The surface this nanobody covers is mostly helical, with a hydrophobic patch bordered by polar side chains and loops, and several acidic residues off to one side. It belongs to a bacterial VapC family toxin from a type II toxin-antitoxin system.

Target sequence: MLYIDTSVLLVYTLTQTVERERYRPTAEFFAHVASGALAAATSFYALHEVHVFALNSAPDFSVGAAYGRAALVQILSLPLQLFPLLSRVERRRHAARFASLRDSSDLPHAVAAAIHGCEAIVTYDSHFDAVSTVLPCRRPEDFLAQLPRG

Starting nanobody (VHH): QVQLQESGGGLVQAGGSLRLSCAASGRTYRIVAMGWFRQAPGKEREFVATIAAIPAVTYYTDSVKGRFTISRDNAKNTVYLQMNSLKPDDTAVYYCAAAKTFRNDYYSPDRYAYWGQGTQVTVSS

A model of the two together, with the target as the first chain:
């Protein structure tokens, strides 16, 4: 099962027009998630960050909120597993495994992926490269190369 | 974590045109707006134009409206400033900037987390 972080969700839902090189492989990756060819998950941390990004993208709160709602509907329409928020104990217990992610926004993603037994983190965020010896970190296109194409 | 690289500056006669480019690289997925500021000698850096990521809405300072157009190349993560009908008063170093939040004070340099090194635009009379 693959853990999808916020950066990949943003390219899929909100930034496709400004991240067009990334959008093409991201859209194909999510087509395989939608068909069941790839088993994938995300967390409430990622959903929250997508919503906050949308709110921060417009001066008018109602415009930002409308974009955020549409993005969340799109994500929740996919057959993704959703991991709950981590407890304070879970974050503390597992933080040492991912000490190089002392940026608190990336740490919960790595911990959630590890606790739930994900085989990799799917991300465009190079901050995760520092923990790839603990949990493989890949881009959406890396999983397309691994699939039989016929 | 975001790098901005400007290009396209130079010397041009009054009434002429220039196109500035700003290529963004790195952790660009968190950028909500990109824009241009300019600084003439002895003056503070002033807002010129900005474009939001979603929706792709544009904003301009009054002195450039109708003459300058900000746009985005959706394939290259690049923002352009097309400058037409240039005047000597447009002479400045032009800086590309990127914001992680986009609010009603989008004209303030303090809203922008990342900056390029600048490109000189000189308009001769």
């Amino acid at each position: 099962m693959l853990y999808i972080d916020t950066s990949v969700l943003l390219v899929y839902t909100l930034t496709q027009t400004v991240e067009r090189e990334r959008y093409r492989p991201t859209a194909e990756f999510f087509a395989h998630v939608a068909s069941g060819a790839l088993a994938a998950a995300t967390s409430f941390y990622a959903l929250h960050e997508v919503h906050v990004f949308a709110l921060n993208s417009a001066p008018d709160f109602s415009v930002g909120a409308a974009y955020g709602r549409a993005a969340l509907v799109q994500i929740l329409s996919l057959p993704l597993q959703l991991f709950p928020l981590l407890s304070r104990v879970e974050r503390r217990r597992h933080a040492a495994r991912f000490a190089s992610l002392r940026d608190s926004s990336d740490l919960p993603h790595a911990v959630a992926a590890a606790i739930h037994g994900c085989e990799a983190i799917v991300t465009y965020d190079s901050h995760f490269d520092a923990v790839s010896t603990v949990l493989p970190c890949r881009r959406p296109e890396d999983f397309l190369a691994q699939l039989p194409r016929g | 974590q975001v790098q901005l690289q400007e290009s396209g500056g130079g010397l041009v006669q009054a009434g002429g045109s220039l196109r500035l480019s700003c290529a963004a690289s790195g952790r660009t997925y968190r950028i909500v707006a990109m824009g241009w500021f300019r600084q003439a000698p002895g003056k503070e850096r002033e807002f010129v134009a900005t474009i939001a990521a979603i929706p792709a809405v544009t904003y301009y300072t009054d002195s450039v409206k109708g003459r300058f157009t900000i746009s985005r190349d959706n394939a290259k993560n690049t923002v352009y400033l097309q400058m037409n009908s240039l005047k000597p008063d447009d002479t400045a170093v032009y800086y590309c900037a990127a914001a992680k939040t986009f609010r009603n004070d989008y004209y303030s340099p303090d809203r922008y987390a990342y900056w390029g090194q600048g490109t000189q635009v000189t308009v001769s009379s």

Every structure here, and every call on whether binding goes up, goes down or holds, is computed rather than measured. Residues are numbered sequentially along each chain, not by an antibody scheme. All mutations are in the nanobody, and each mutant is built on and compared with the best design so far, the parent sequence.

The first mutant combines arginine 27 to asparagine, alanine 52 to methionine, proline 55 to leucine and arginine 103 to threonine. Arg27 forms a salt bridge with target Asp125 and hydrogen-bonds to target His127. Ala52 grazes target Ser57, Pro55 rests on target Val63 and Tyr67, and Arg103 hydrogen-bonds to the target's Asn56 and Leu55 backbone. With these mutations, predicted binding weakens. No reliable pose emerges, so the lost salt bridge is only a suspect.

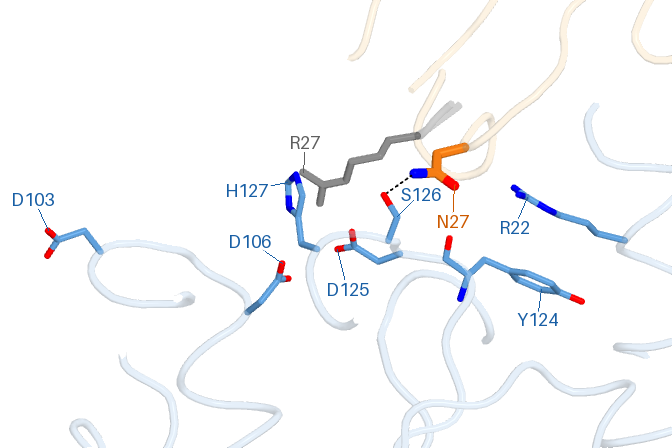
Arginine 27 to asparagine near target Asp125 and His127, with the old side chain gray, the new one orange and target residues blue. Dashes in these pictures mark polar contacts in a single prediction; a bond that most other predictions lack is treated as absent in the text.

Next come threonine 28 to arginine and arginine 103 to isoleucine. Thr28 has no steady partner, while Arg103 reaches target Leu55 and Asn56. This mutant's affinity is predicted to sink below the parent's. Its placement is uncertain, and either mutation could be responsible.

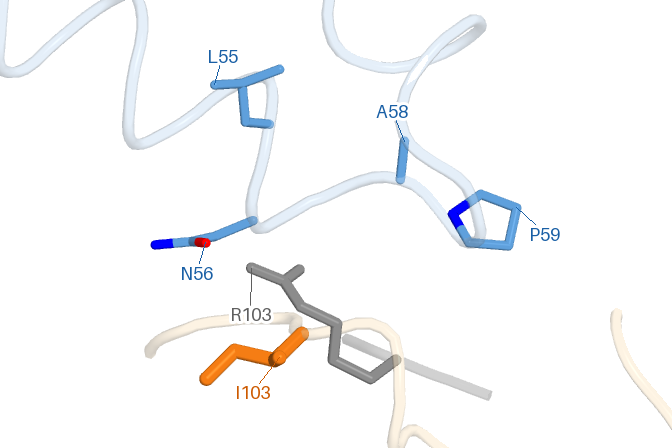
Arginine 103 to isoleucine beside target Leu55 and Asn56.

Isoleucine 31 to valine is paired with phenylalanine 102 to glycine. Ile31 brushes target Phe53, and Phe102 lies against target Ser57 and Pro59 while making a backbone-to-backbone hydrogen bond with target Asn56. The pair is expected to weaken the complex. The new contacts are unknown, but glycine may leave this stretch of CDR3 too flexible, with nothing to pack.

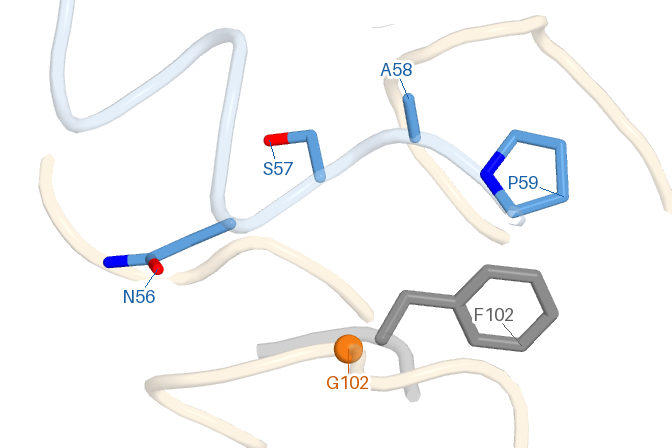
Phenylalanine 102 to glycine beside target Asn56, Ser57 and Pro59.

Threonine 101 to tyrosine and phenylalanine 102 to proline alter neighbors that both touch target Asn56. With these, modelled binding weakens, and no dependable pose appears. Proline has no backbone NH and restricts the chain, which could disturb the backbone pairing.

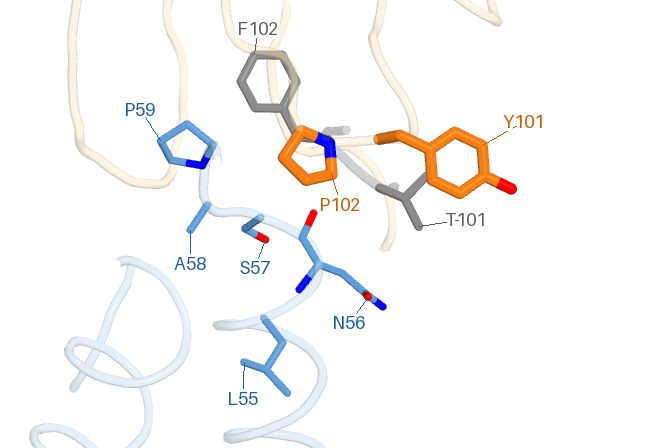
Phenylalanine 102 to proline and threonine 101 to tyrosine along target Leu55 through Pro59.

Another mutant takes isoleucine 31 to aspartate, tyrosine 59 to tryptophan, threonine 101 to isoleucine and arginine 103 to threonine. Ile31 and Tyr59 skim target Phe53 and Pro59 respectively, while Thr101 and Arg103 meet target Asn56. Its computed affinity falls below the parent's. Putting a charge near an aromatic ring may cost something, though there is no trustworthy structure to check.

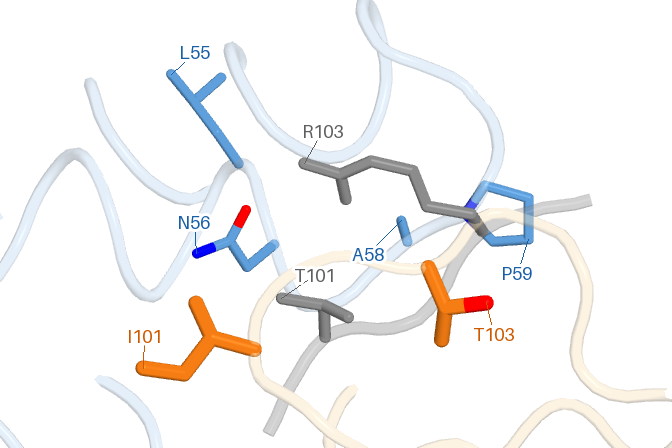
Arginine 103 to threonine and threonine 101 to isoleucine, overlaid on the parent's pose near target Asn56.

Now consider proline 55 to alanine with phenylalanine 102 to arginine. Pro55 covers target Val63 and Tyr67, and Phe102 covers target Ser57 and Pro59. The combination is expected to loosen the complex. Its geometry is unresolved, but a long, charged side chain may be a poor match for the packing site at 102.

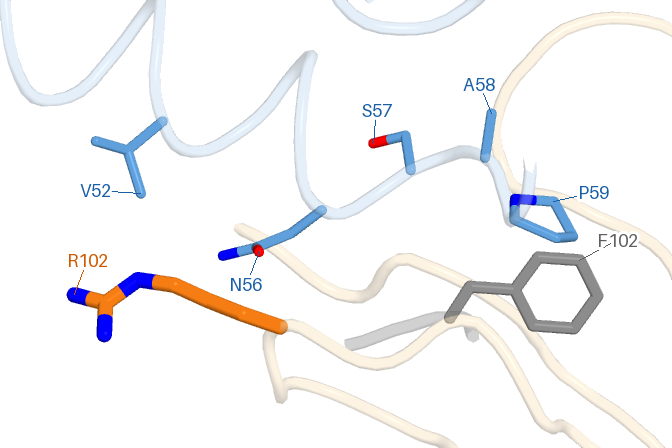
Phenylalanine 102 to arginine, overlaid on the parent's pose near target Ser57 and Pro59.

Tyrosine 59 to tryptophan and phenylalanine 102 to tyrosine enlarge two aromatics near target Pro59, which Tyr59 only just reaches. With both, predicted binding drops. No clear pose is available to explain why such conservative swaps lose.

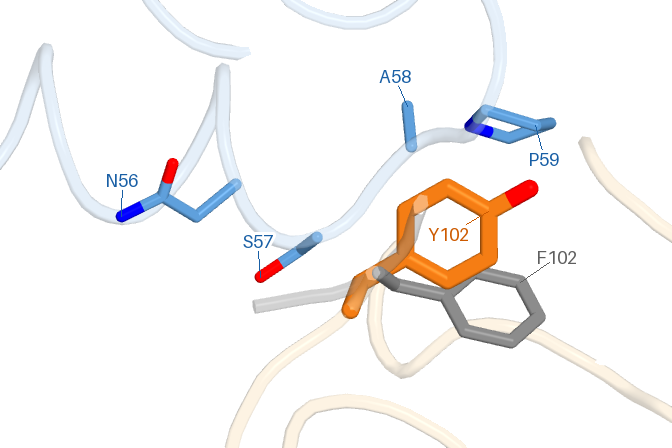
Phenylalanine 102 to tyrosine beside target Ser57, Ala58 and Pro59.

Arginine 27 to lysine comes with tyrosine 59 to aspartate. Arg27 engages target Asp125 and His127, and Tyr59 sits at the edge of target Pro59. The mutant's affinity is predicted to end up below the parent's, with its placement unsettled. Lysine keeps the charge but lacks arginine's flat, multi-donor head, which may matter for holding both partners.

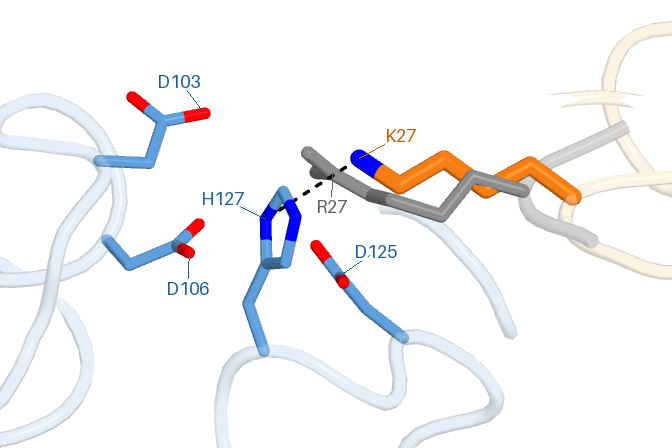
Arginine 27 to lysine among target Asp106, Asp125 and His127.

Isoleucine 54 to histidine is combined with arginine 103 to tyrosine. Ile54 nestles among target Leu14, Phe53, Ser57 and Tyr67, and Arg103 bonds to target Leu55 and Asn56. A weaker complex is expected. The new contacts cannot be assigned, but a polar imidazole plausibly suits that greasy pocket less well.

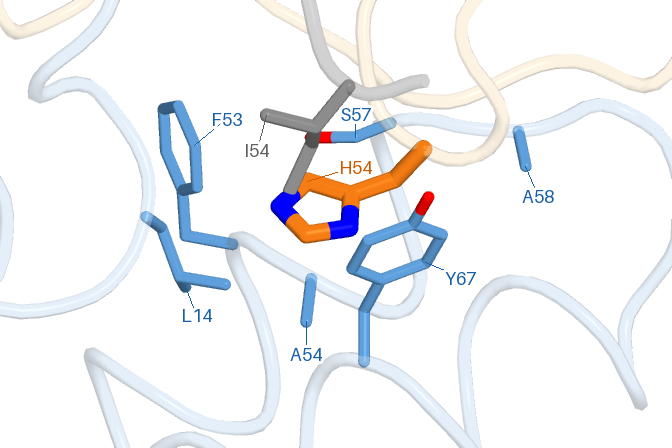
Isoleucine 54 to histidine, overlaid on the parent's pose among target Leu14, Phe53 and Tyr67.

Isoleucine 31 to serine and asparagine 104 to leucine change a light touch on target Phe53 and a contact with target Pro59, respectively. With this pair, computed binding weakens. The model offers no firm pose and therefore no clear cause.

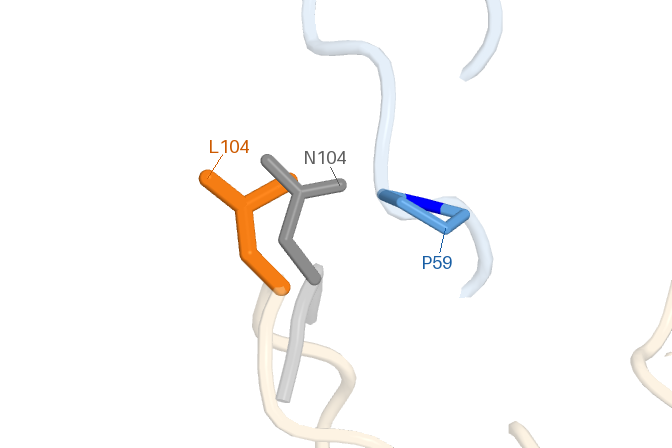
Asparagine 104 to leucine, overlaid on the parent's pose beside target Pro59.

Threonine 28 to aspartate, at a position without a stable contact, accompanies arginine 103 to leucine, next to target Leu55 and Asn56. Predicted affinity sinks below that of the parent sequence. The pose is uncertain, though both mutations make the nanobody more negative, which may be unhelpful against a partly acidic surface.

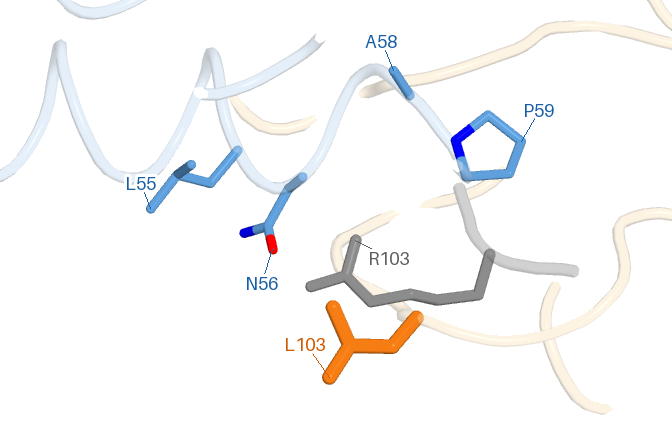
Arginine 103 to leucine, overlaid on the parent's pose near target Leu55 and Asn56.

A CDR1 mutant takes tyrosine 29 to phenylalanine, arginine 30 to serine, isoleucine 31 to phenylalanine and valine 32 to isoleucine. Tyr29 contacts target Ser7 and Asp125, Arg30 forms a salt bridge with target Glu49, Ile31 grazes target Phe53, and Val32 meets target Phe53, Asn56 and Ser57. The set is expected to weaken the complex. No convincing pose results, but serine cannot keep the salt bridge, which may contribute.

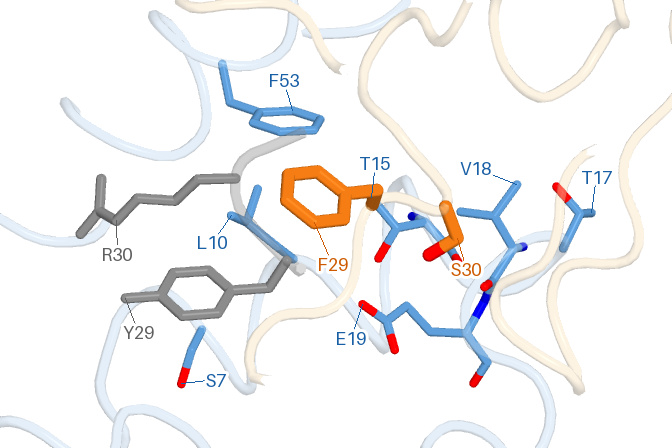
Tyrosine 29 to phenylalanine and arginine 30 to serine, overlaid on the parent's pose near target Ser7, Glu19 and Phe53.

Alanine 52 to tyrosine adds bulk where the nanobody skims target Ser57, and arginine 103 to valine replaces a partner of target Leu55 and Asn56. With these, modelled binding declines. Without a reliable pose the two effects cannot be separated, and the starting design remains the parent sequence.

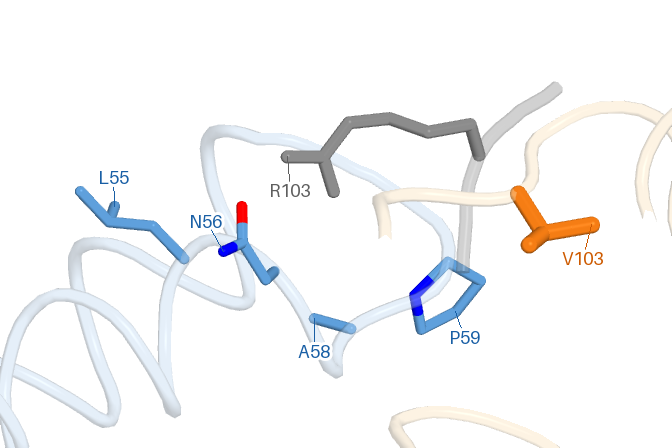
Arginine 103 to valine beside target Leu55 and Asn56.

Proline 55 to valine and phenylalanine 102 to valine change the residues lying on target Val63 and Tyr67 and on target Ser57 and Pro59, respectively. This mutant's affinity is predicted to rise above the parent's, and both mutations are carried forward.

Val55 still touches target Tyr67. Val102 keeps the backbone bond to target Asn56 and now fits against target Ser57 and Ala58. Elsewhere in the nanobody, Asn104 gains a backbone-to-backbone hydrogen bond with target Pro59, Thr101 a hydrogen bond to target Asn56, and Tyr29 one to target Asp106, while Arg103 loses its hydrogen bonds. A compact, beta-branched residue at 102 may let CDR3 settle along the target, although neither valine is tested alone.

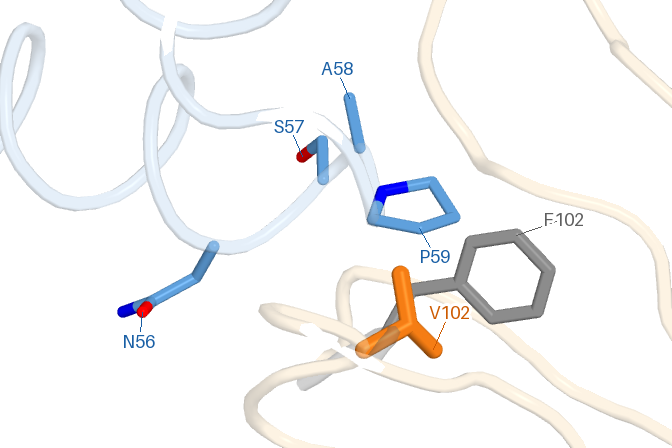
Phenylalanine 102 to valine beside target Asn56, Ser57 and Ala58.

In CDR2, valine 55 to glycine is paired with valine 57 to proline. Val55 leans on target Tyr67, and Val57 has no lasting contact. The pair is expected to strengthen the complex greatly, and this mutant becomes the parent sequence.

Gly55 only brushes target Leu14 and Thr17, and Pro57 still has no steady partner. Nanobody Ala56, however, now meets target Thr17, and framework Asn74 trades a hydrogen bond to the target's Val18 backbone for packing against target Arg20. These contacts hardly explain so large a gain. Loop shape might, since glycine permits unusual turns and proline stiffens the chain.

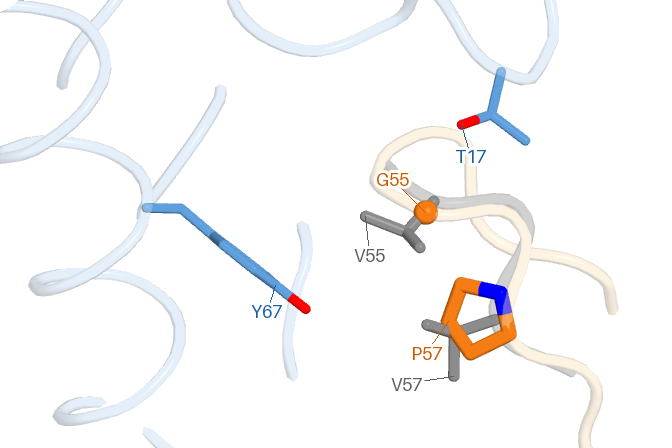
Valine 55 to glycine and valine 57 to proline, with target Thr17 and Tyr67.

Valine 32 to glycine comes with isoleucine 54 to glutamate. Val32 contacts target Phe53, Asn56 and Ser57, while Ile54 sits among target Leu14, Phe53, Ala54, Ser57 and Tyr67. With these mutations, predicted binding weakens sharply, so neither is kept. There is no credible pose, but burying a carboxylate in a hydrophobic pocket is probably costly, especially with neighboring packing stripped away.

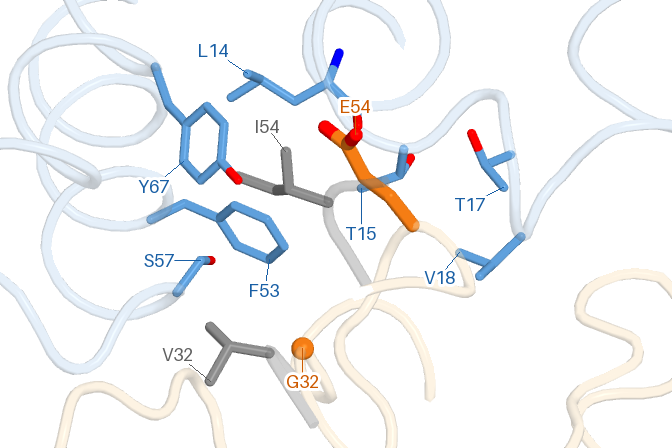
Isoleucine 54 to glutamate and valine 32 to glycine, overlaid on the parent's pose near target Leu14, Phe53 and Tyr67.

Another mutant combines tyrosine 29 to leucine, valine 32 to alanine, alanine 52 to leucine and threonine 101 to serine. Tyr29 touches target Ser7 and hydrogen-bonds to target Asp125, and Val32 lies on target Phe53, Asn56 and Ser57. Ala52 grazes target Val18 and Ser57, and Thr101 hydrogen-bonds to target Asn56. Its computed affinity climbs above the parent's, and all four mutations stay.

Leu29 fits among target Ser7, Glu19, Arg22 and Tyr124, Ala32 retains only target Ser57, Leu52 reaches target Pro59, and Ser101 preserves the bond to target Asn56. Nanobody Arg103 again bonds to that asparagine, and Arg30 picks up target Thr6. The leucines' new packing may outweigh the lost contacts, but the credit belongs to the set.

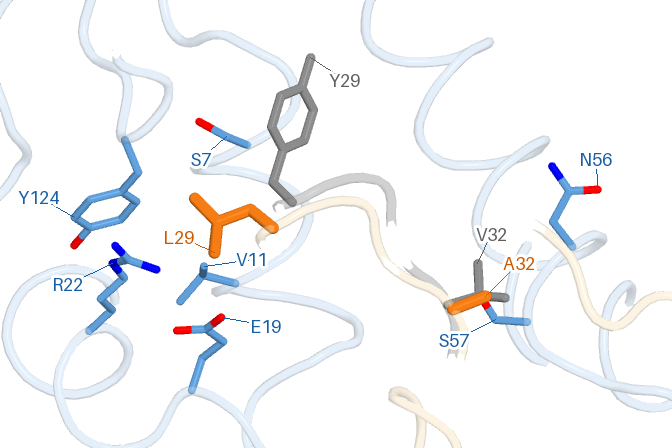
Tyrosine 29 to leucine and valine 32 to alanine, with target Ser7, Arg22, Ser57 and Tyr124.

That mutant is the best design overall, with a confidently modelled interface and far better predicted binding than the start. It carries Leu29, Ala32, Leu52, Gly55, Pro57, Ser101 and Val102.

Final sequence: QVQLQESGGGLVQAGGSLRLSCAASGRTLRIAAMGWFRQAPGKEREFVATILAIGAPTYYTDSVKGRFTISRDNAKNTVYLQMNSLKPDDTAVYYCAAAKSVRNDYYSPDRYAYWGQGTQVTVSS

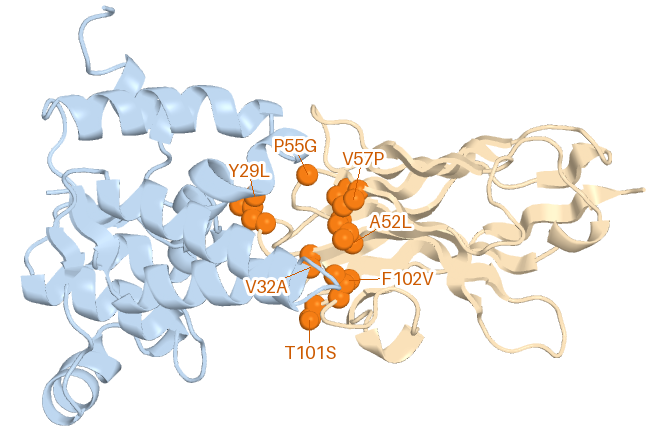
The whole final complex, with the target pale blue, the nanobody pale orange and side chains that differ from the start as orange spheres.

For this target, the predictions favor a hydrophobic center with charged and polar contacts around it. Nanobody Ile54 fills the pocket formed by target Leu14, Phe53 and Tyr67. Arg27 pairs with target Asp106 and Asp125 and bonds to target His127, while Arg30 pairs with target Glu49. Framework Arg72, Asn74 and Ala75 add packing on target Val18, Arg20 and Glu21.

Along target Asn56 to Pro59, they favor backbone hydrogen bonds from nanobody positions 102 and 104, with a compact nonpolar side chain at 102 and a small hydroxyl at 101. Arg103 is worth keeping, since every mutant replacing it fares worse, although one improvement comes despite losing its hydrogen bonds. Leucines at 29 and 52 alongside alanine at 32 are also favored, as is glycine at 55 with proline at 57.

The predictions argue against polar or charged residues at 54, replacing the CDR1 arginines, bulkier residues at 101, and glycine, proline, arginine or tyrosine at 102. All of these preferences come from combined mutations, so each is an inference about the individual position.